# Editing a minibinder against a colicin D immunity domain protein

The target is the colicin D immunity protein domain-containing protein from Synergistes jonesii.

Target sequence: MEEVIETKAGIQFKEMCEKLVAGELSAKDFAHQYLDLWDGEYDQISEWEYNTYLDDLIMSVSLYEPDPNVYEAEKEDGLLNDDALLADVKKYLEVYREAKNKSDFISHAQNGLFQ

Starting binder: FLFELLKKILSNLDTGSKRKIARKFVNSLKDIHYQSKVDLKSGKLSRKDFKNVKKEIREFLKELVKVLKQ

All structures and binding effects here are predictions from modelled interfaces, not measurements.

## L29M

Problem: What happens to binding when the binder carries L29M?

Solution: Binding probably deteriorates. Leu29, in the binder's second helix, only grazes target Met59, and methionine does the same. Binder Lys54 gains packing against target Asn51, but the contacts do not explain the decline. The starting binder remains the best design so far.

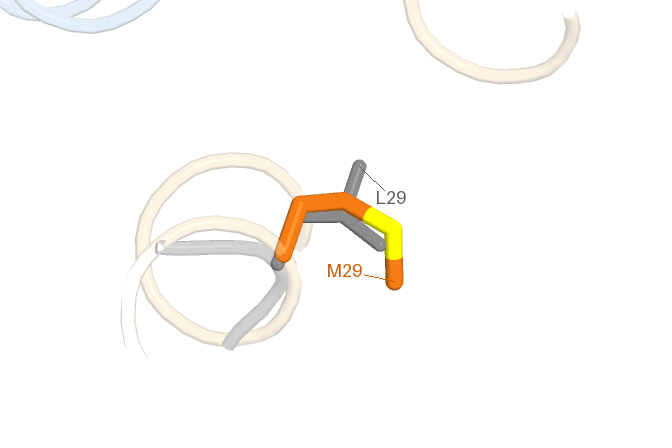
L29M, with no target residue near enough to draw; close-ups show old side chains in gray, new ones in orange and target residues in blue. The close-ups each come from a single predicted structure, whose polar contacts are dashed; a bond that most other predictions lack is treated as absent in the text.

## K30R, K51E, K54R and L61K

Problem: What happens to affinity when K30R, K51E, K54R and L61K are introduced together?

Solution: Predicted affinity falls sharply, so none is kept. Arg30 preserves packing on target Met59. In the third helix, Glu51 forfeits the salt bridge to target Glu47, while Arg54 trades target Asp55 for Glu2 and Glu47. Lys61 makes hydrogen bonds but brings charge against the target's hydrophobic Ile58 and Met59. That may be costly, though no edit is isolated.

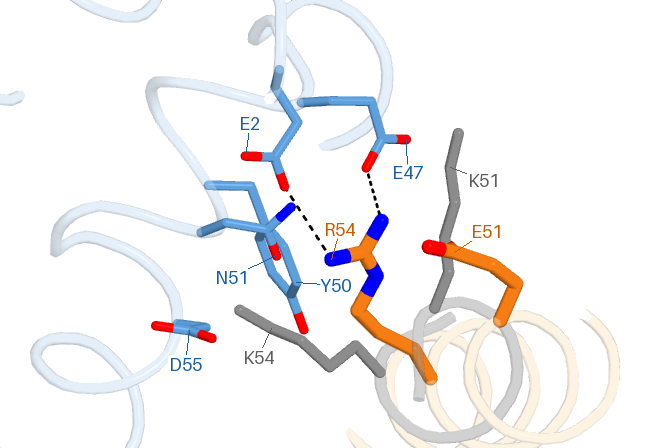
K54R and K51E with target Glu2, Glu47, Tyr50, Asn51 and Asp55.

## S11N, H33R, L61K and K69R

Problem: Do S11N, H33R, L61K and K69R leave affinity intact?

Solution: No, predicted affinity drops steeply, and the edits are discarded. Originally, binder Ser11 has no lasting contact, His33 hydrogen-bonds to target Asp55 and Asp56, Leu61 rests on target Met59, and Lys69 pairs with target Asp36 and Asp39. This candidate has no reliable modelled placement, so its contacts are unknown. The recurring L61K is only a suspect.

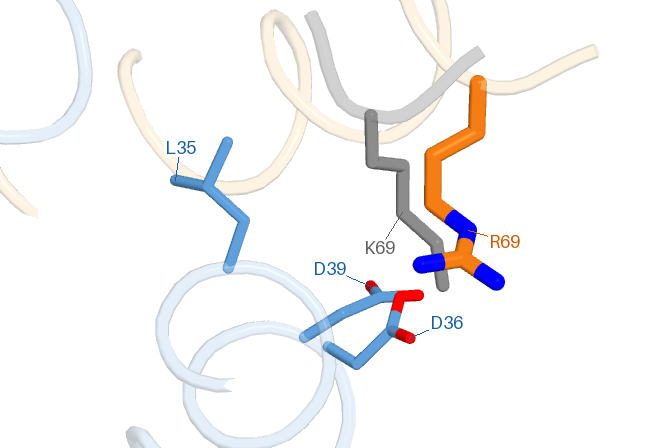
K69R, overlaid on the earlier design's pose, with target Leu35, Asp36 and Asp39.

## L61H

Problem: How would you characterise the effect of L61H on binding?

Solution: Favourable: predicted binding improves. Leucine packs against target Met59; histidine keeps that contact, adds target Ile58 and hydrogen-bonds to target Ser62. A ring that both packs and offers polar nitrogens plausibly suits this boundary between hydrophobic and polar surface. This candidate becomes the best design so far.

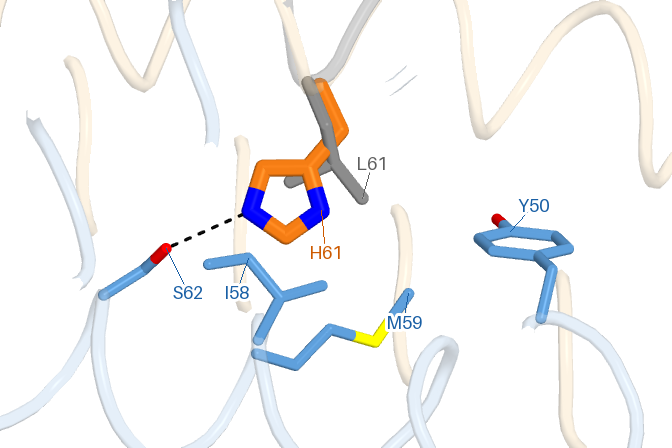
L61H with target Tyr50, Ile58, Met59 and Ser62.

## N27A

Problem: Does N27A make the binder stick better to the target?

Solution: No, predicted binding stays roughly where it is. In the second helix, Asn27 packs on target Leu63 and hydrogen-bonds to the backbone of target Asp77; alanine only brushes them. New contacts elsewhere, including binder Arg58 pairing with target Glu47, may compensate. Asn27 stays.

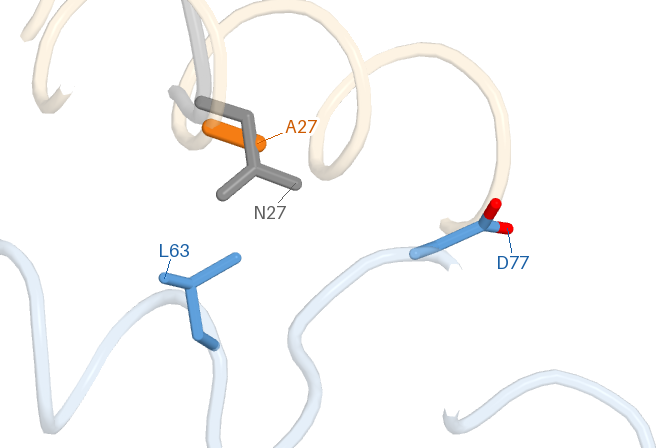
N27A with target Leu63 and Asp77.

## K20G

Problem: Does K20G confer improved recognition of the target?

Solution: No, predicted recognition worsens. Binder Lys20 lies against target Glu74, which glycine cannot reach. Removing a positive charge beside an acidic patch probably hurts, and glycine may also loosen the second helix. The edit is dropped.

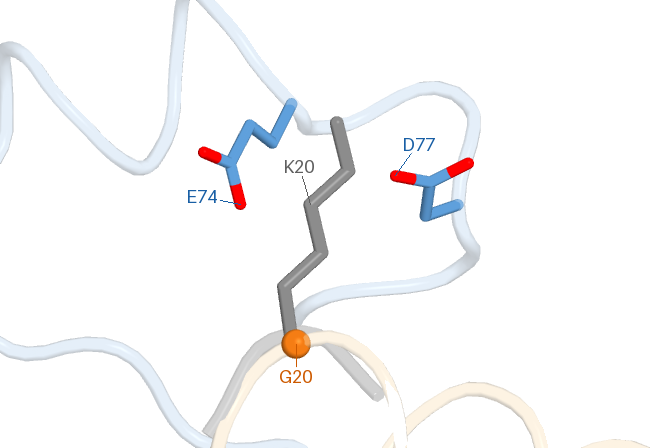
K20G with target Glu74 and Asp77.

## R58L

Problem: What happens to binding when the binder carries R58L?

Solution: Binding probably stays level. Leucine retains the arginine's packing against target Tyr42 and Tyr50 but loses its hydrogen bond to the Tyr42 backbone. Binder Lys62 picks up a hydrogen bond to that tyrosine. Packing may matter more than charge at this third-helix position. Arg58 is retained.

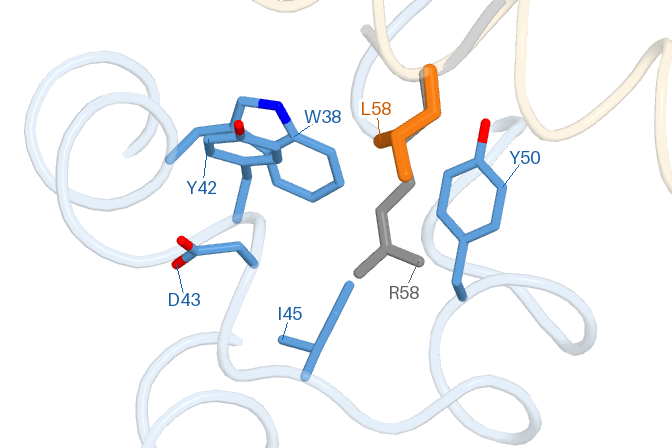
R58L with target Trp38, Tyr42, Asp43, Ile45 and Tyr50.

## L29F, E59Q, V65F and L68I

Problem: What happens to affinity when L29F, E59Q, V65F and L68I are introduced?

Solution: Predicted affinity falls a long way, and no trustworthy pose emerges. Beforehand, binder Leu29 skims target Met59, Glu59 hydrogen-bonds to target Tyr42, and Leu68 touches target Ser62. Binder Val65 nestles among target Leu35, Trp38, Asp39 and Ile58, where phenylalanine may be too bulky. The cause is unresolved, and all are rejected.

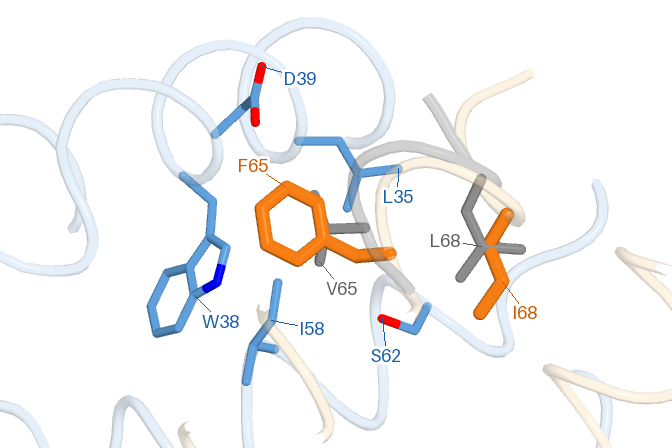
V65F and L68I with target Leu35, Trp38, Asp39, Ile58 and Ser62.

## K20T, R23E, K54E and H61F

Problem: Does affinity survive K20T, R23E, K54E and H61F intact?

Solution: No, predicted affinity drops heavily, leaving the binder's placement uncertain. R23E and K54E reverse charges that pair with target Glu65 and Asp55, respectively, inviting repulsion. K20T shortens the side chain touching target Glu74, and H61F removes the group bonding to target Ser62. Any could contribute, and none is adopted.

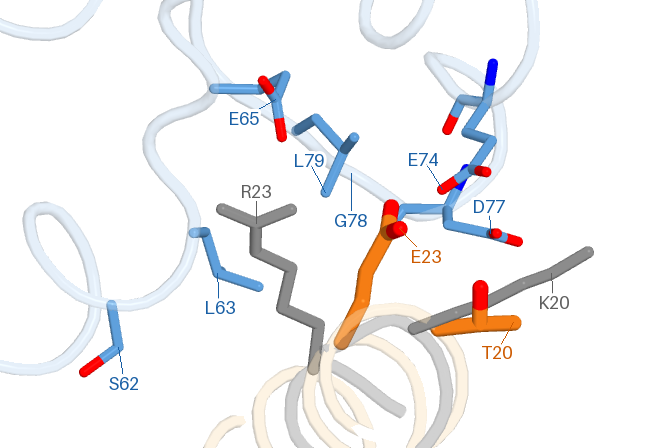
R23E and K20T, overlaid on the earlier design's pose, with target Ser62, Leu63, Glu65, Glu74, Asp77 and Leu79.

## R23H

Problem: What effect does R23H have on binding?

Solution: Neutral: predicted binding is essentially unaltered. Binder Arg23 hydrogen-bonds to the backbone of target Ser62 and Tyr64, pairs with Glu65 and packs against Leu63 and Leu79. Histidine keeps only the Ser62 and Leu79 contacts. However, binder Arg19, a helical turn away, takes over the Glu65 salt bridge, possibly cushioning the loss. Arg23 stays.

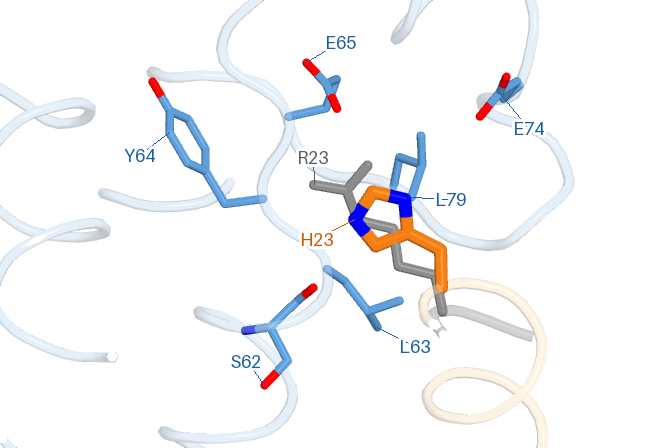
R23H with target Ser62, Leu63, Tyr64, Glu65, Glu74 and Leu79.

## V26A, I57F, R58E and K62G

Problem: Do V26A, I57F, R58E and K62G help the binder stick?

Solution: No, predicted binding is far worse, with no dependable pose. V26A trims a side chain packed against target Met59, Ser62 and Leu63, while I57F enlarges one that hardly reaches target Tyr50 and Met59. R58E and K62G replace positive residues lying on target Tyr42. Lost packing and added negative charge are plausible but inseparable causes. The candidate is set aside.

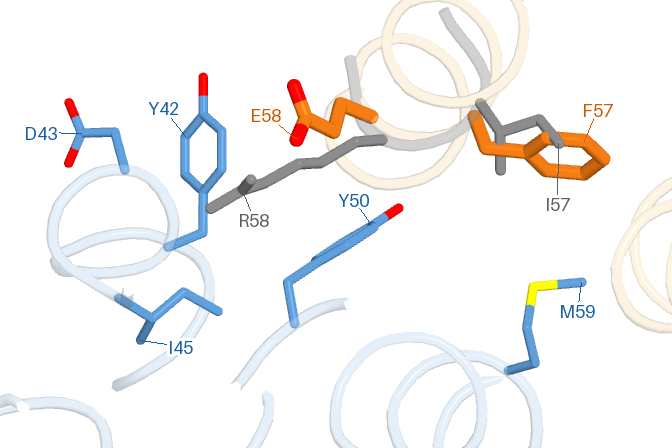
R58E and I57F with target Tyr42, Asp43, Ile45, Tyr50 and Met59.

## K54E

Problem: Does K54E alone improve recognition of the target?

Solution: No, predicted recognition worsens. Binder Lys54 packs on target Tyr50, hydrogen-bonds to Asn51 and forms a salt bridge with Asp55. Glutamate loses these contacts and puts negative charge near Asp55. Binder Lys37 and Lys51 gain salt bridges, apparently without making up the difference. Lys54 stays.

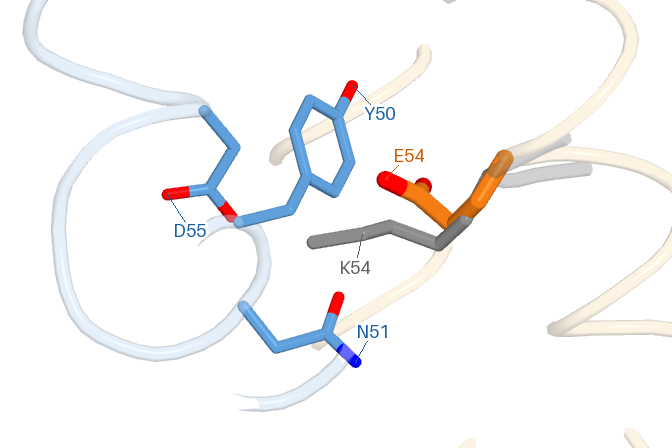
K54E with target Tyr50, Asn51 and Asp55.

## V65S

Problem: What happens to binding when the binder carries V65S?

Solution: Binding probably deteriorates severely. Valine, late in the third helix, fits against target Leu35, Trp38, Asp39 and Ile58. The smaller, polar serine loses Ile58 and only skims the rest, likely leaving a largely hydrophobic patch poorly covered. Val65 is retained.

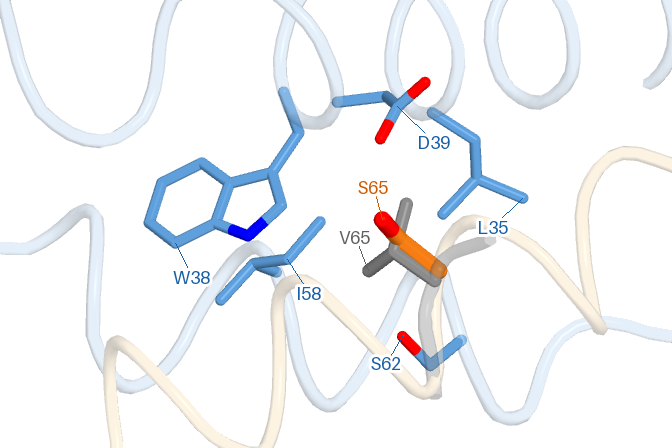
V65S with target Leu35, Trp38, Asp39, Ile58 and Ser62.

## R23Y, K37L, R58E and L68I

Problem: How does affinity respond to R23Y, K37L, R58E and L68I?

Solution: Predicted affinity falls steeply, and the candidate cannot be placed with confidence. The edits remove the positive charges of binder Arg23, paired with target Glu65, Lys37, grazing target Asp56, and Arg58, beside target Tyr42. They also reshape binder Leu68 against target Ser62. Poorer charge matching with the acidic target may contribute, but no single edit can be blamed. None is kept.

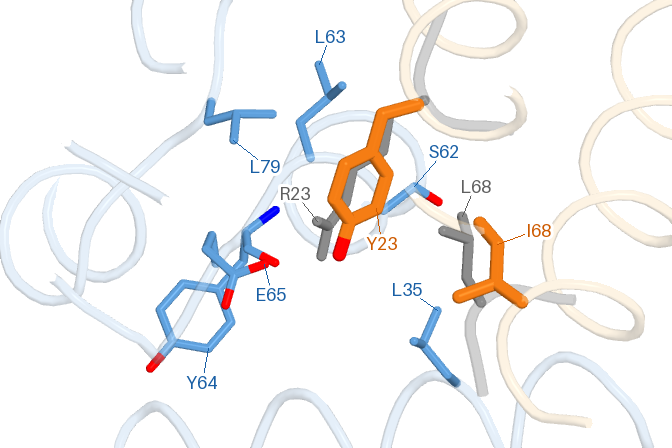
R23Y and L68I, overlaid on the earlier design's pose, with target Leu35, Ser62, Leu63, Tyr64, Glu65 and Leu79.

## K69W

Problem: Does K69W leave affinity intact?

Solution: No, predicted affinity drops sharply. Near the binder's C-terminus, Lys69 forms salt bridges with target Asp36 and Asp39. Tryptophan packs against target Leu35 and Tyr64 instead, and binder Val65 loses touch with target Trp38 and Asp39. The ring apparently cannot repay the lost charge pairing and disturbed packing, so Lys69 stays.

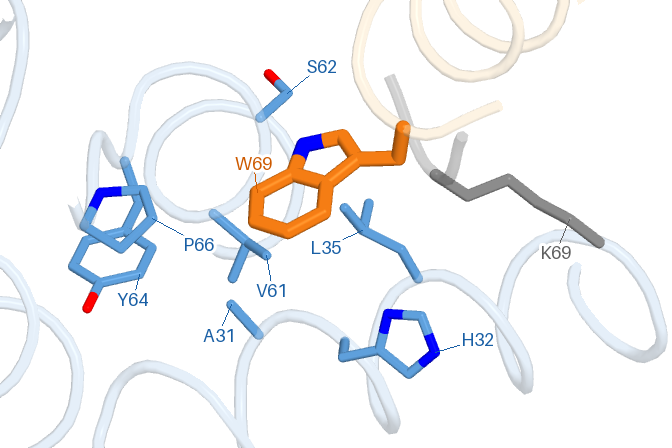
K69W with target Ala31, His32, Leu35, Val61, Ser62, Tyr64 and Pro66.

## K20R, N52K, K54Q and K62H

Problem: How would you characterise the combined effect of K20R, N52K, K54Q and K62H?

Solution: Favourable: predicted binding improves. Arg20 keeps target Glu74 and adds salt bridges to target Glu76 and Asp77. His62 still packs on target Tyr42 and now hydrogen-bonds to the side chain and backbone of target Asp39. Gln54 retains target Tyr50 and Asn51 but gives up Asp55, which binder Lys37 now engages. Binder position 52 has no persistent contact before or after.

Arg20 and His62 are plausible contributors, though neither is tested alone. All four edits join L61H in the best design so far.

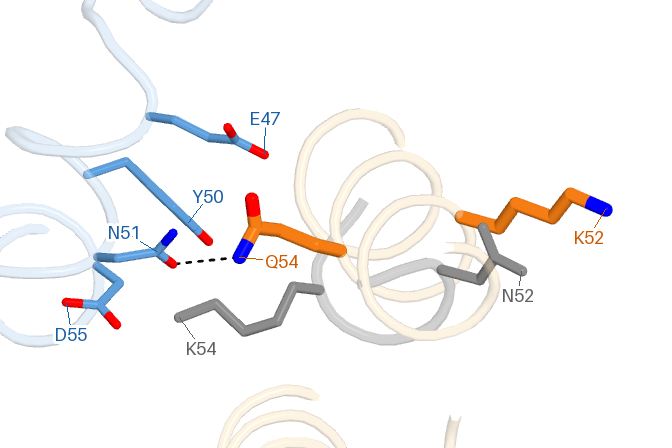
K54Q and N52K with target Glu47, Tyr50, Asn51 and Asp55.

## K8P

Problem: Does K8P make the binder stick better?

Solution: No, predicted binding stays about the same. Neither lysine nor proline makes a stable target contact from this spot in the first helix. Proline tends to disrupt helices, so a level binding prediction is no assurance about folding. The edit is not adopted.

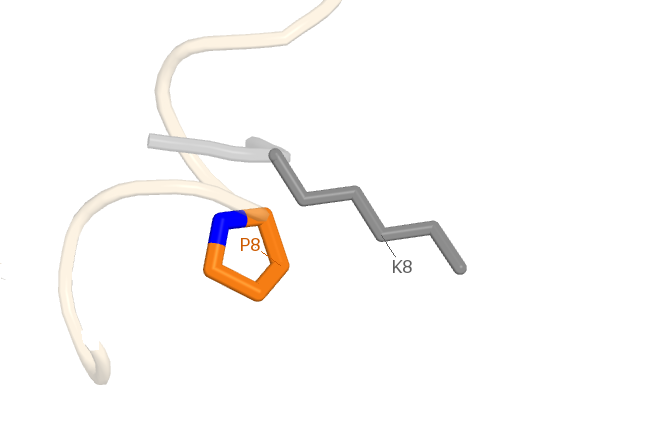
K8P, with no target residue close enough to draw.

## V65M

Problem: Does V65M confer improved recognition of the target?

Solution: No, predicted recognition worsens greatly. Methionine keeps target Leu35 and reaches Ser62 but abandons Trp38, Asp39 and Ile58. Binder His62 also stops packing on target Asp39. Taken with V65S, this suggests that the site needs valine's compact shape as well as its hydrophobicity. Val65 stays.

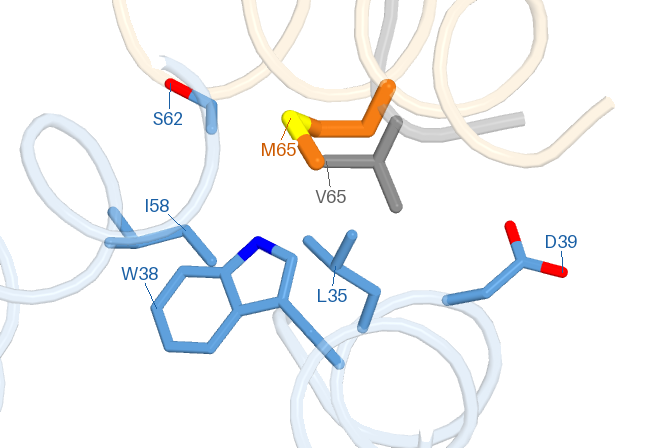
V65M with target Leu35, Trp38, Asp39, Ile58 and Ser62.

## L5E

Problem: What happens to binding when the binder carries L5E?

Solution: Binding probably stays level. Neither leucine nor glutamate at this first-helix position has a lasting target contact, which may explain why the added negative charge is tolerated. The best design so far is unchanged.

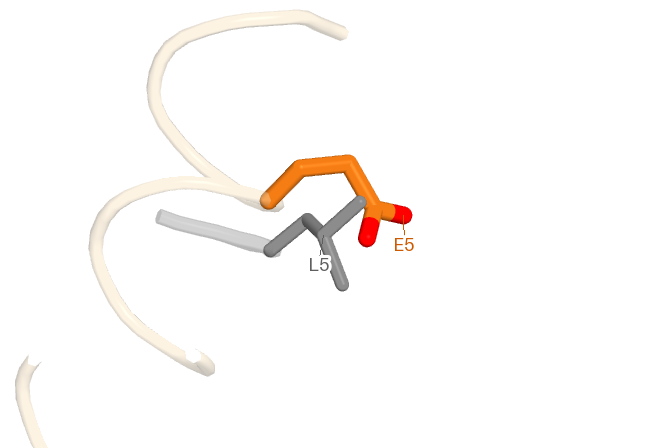
L5E, with no target residue within drawing range.

## The best design and what the target wants

The best design overall carries K20R, N52K, K54Q, L61H and K62H. Its interface is confidently modelled, and it is predicted to bind far better than the starting binder.

Final binder: FLFELLKKILSNLDTGSKRRIARKFVNSLKDIHYQSKVDLKSGKLSRKDFKKVQKEIREFHHELVKVLKQ

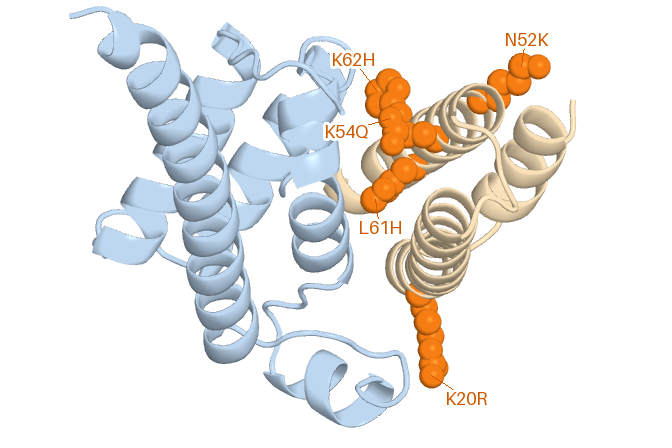
The whole final complex, with the target pale blue, the binder pale orange and side chains that differ from the start as orange spheres.

The predictions favor an interface carried by the binder's second and third helices. At its core, they favor compact, hydrophobic valine at binder position 65 against target Leu35, Trp38 and Ile58, and histidine at 61, packing on target Ile58 and Met59 while bonding to Ser62.

Around that core, they favor positive side chains facing acidic ones: binder Lys69 beside target Asp36 and Asp39, and lysine or arginine at 20 near target Glu74, Glu76 and Asp77. Binder Gln54 and His62 supply packing and hydrogen bonds, though they and Arg20 are supported only as a group. Binder positions 23, 27 and 58 tolerate histidine, alanine and leucine, respectively, and the first-helix edits tested alone change little.

The predictions argue against serine or methionine at binder position 65, tryptophan at 69, glycine at 20, methionine at 29, and negative charge at 54 beside target Asp55.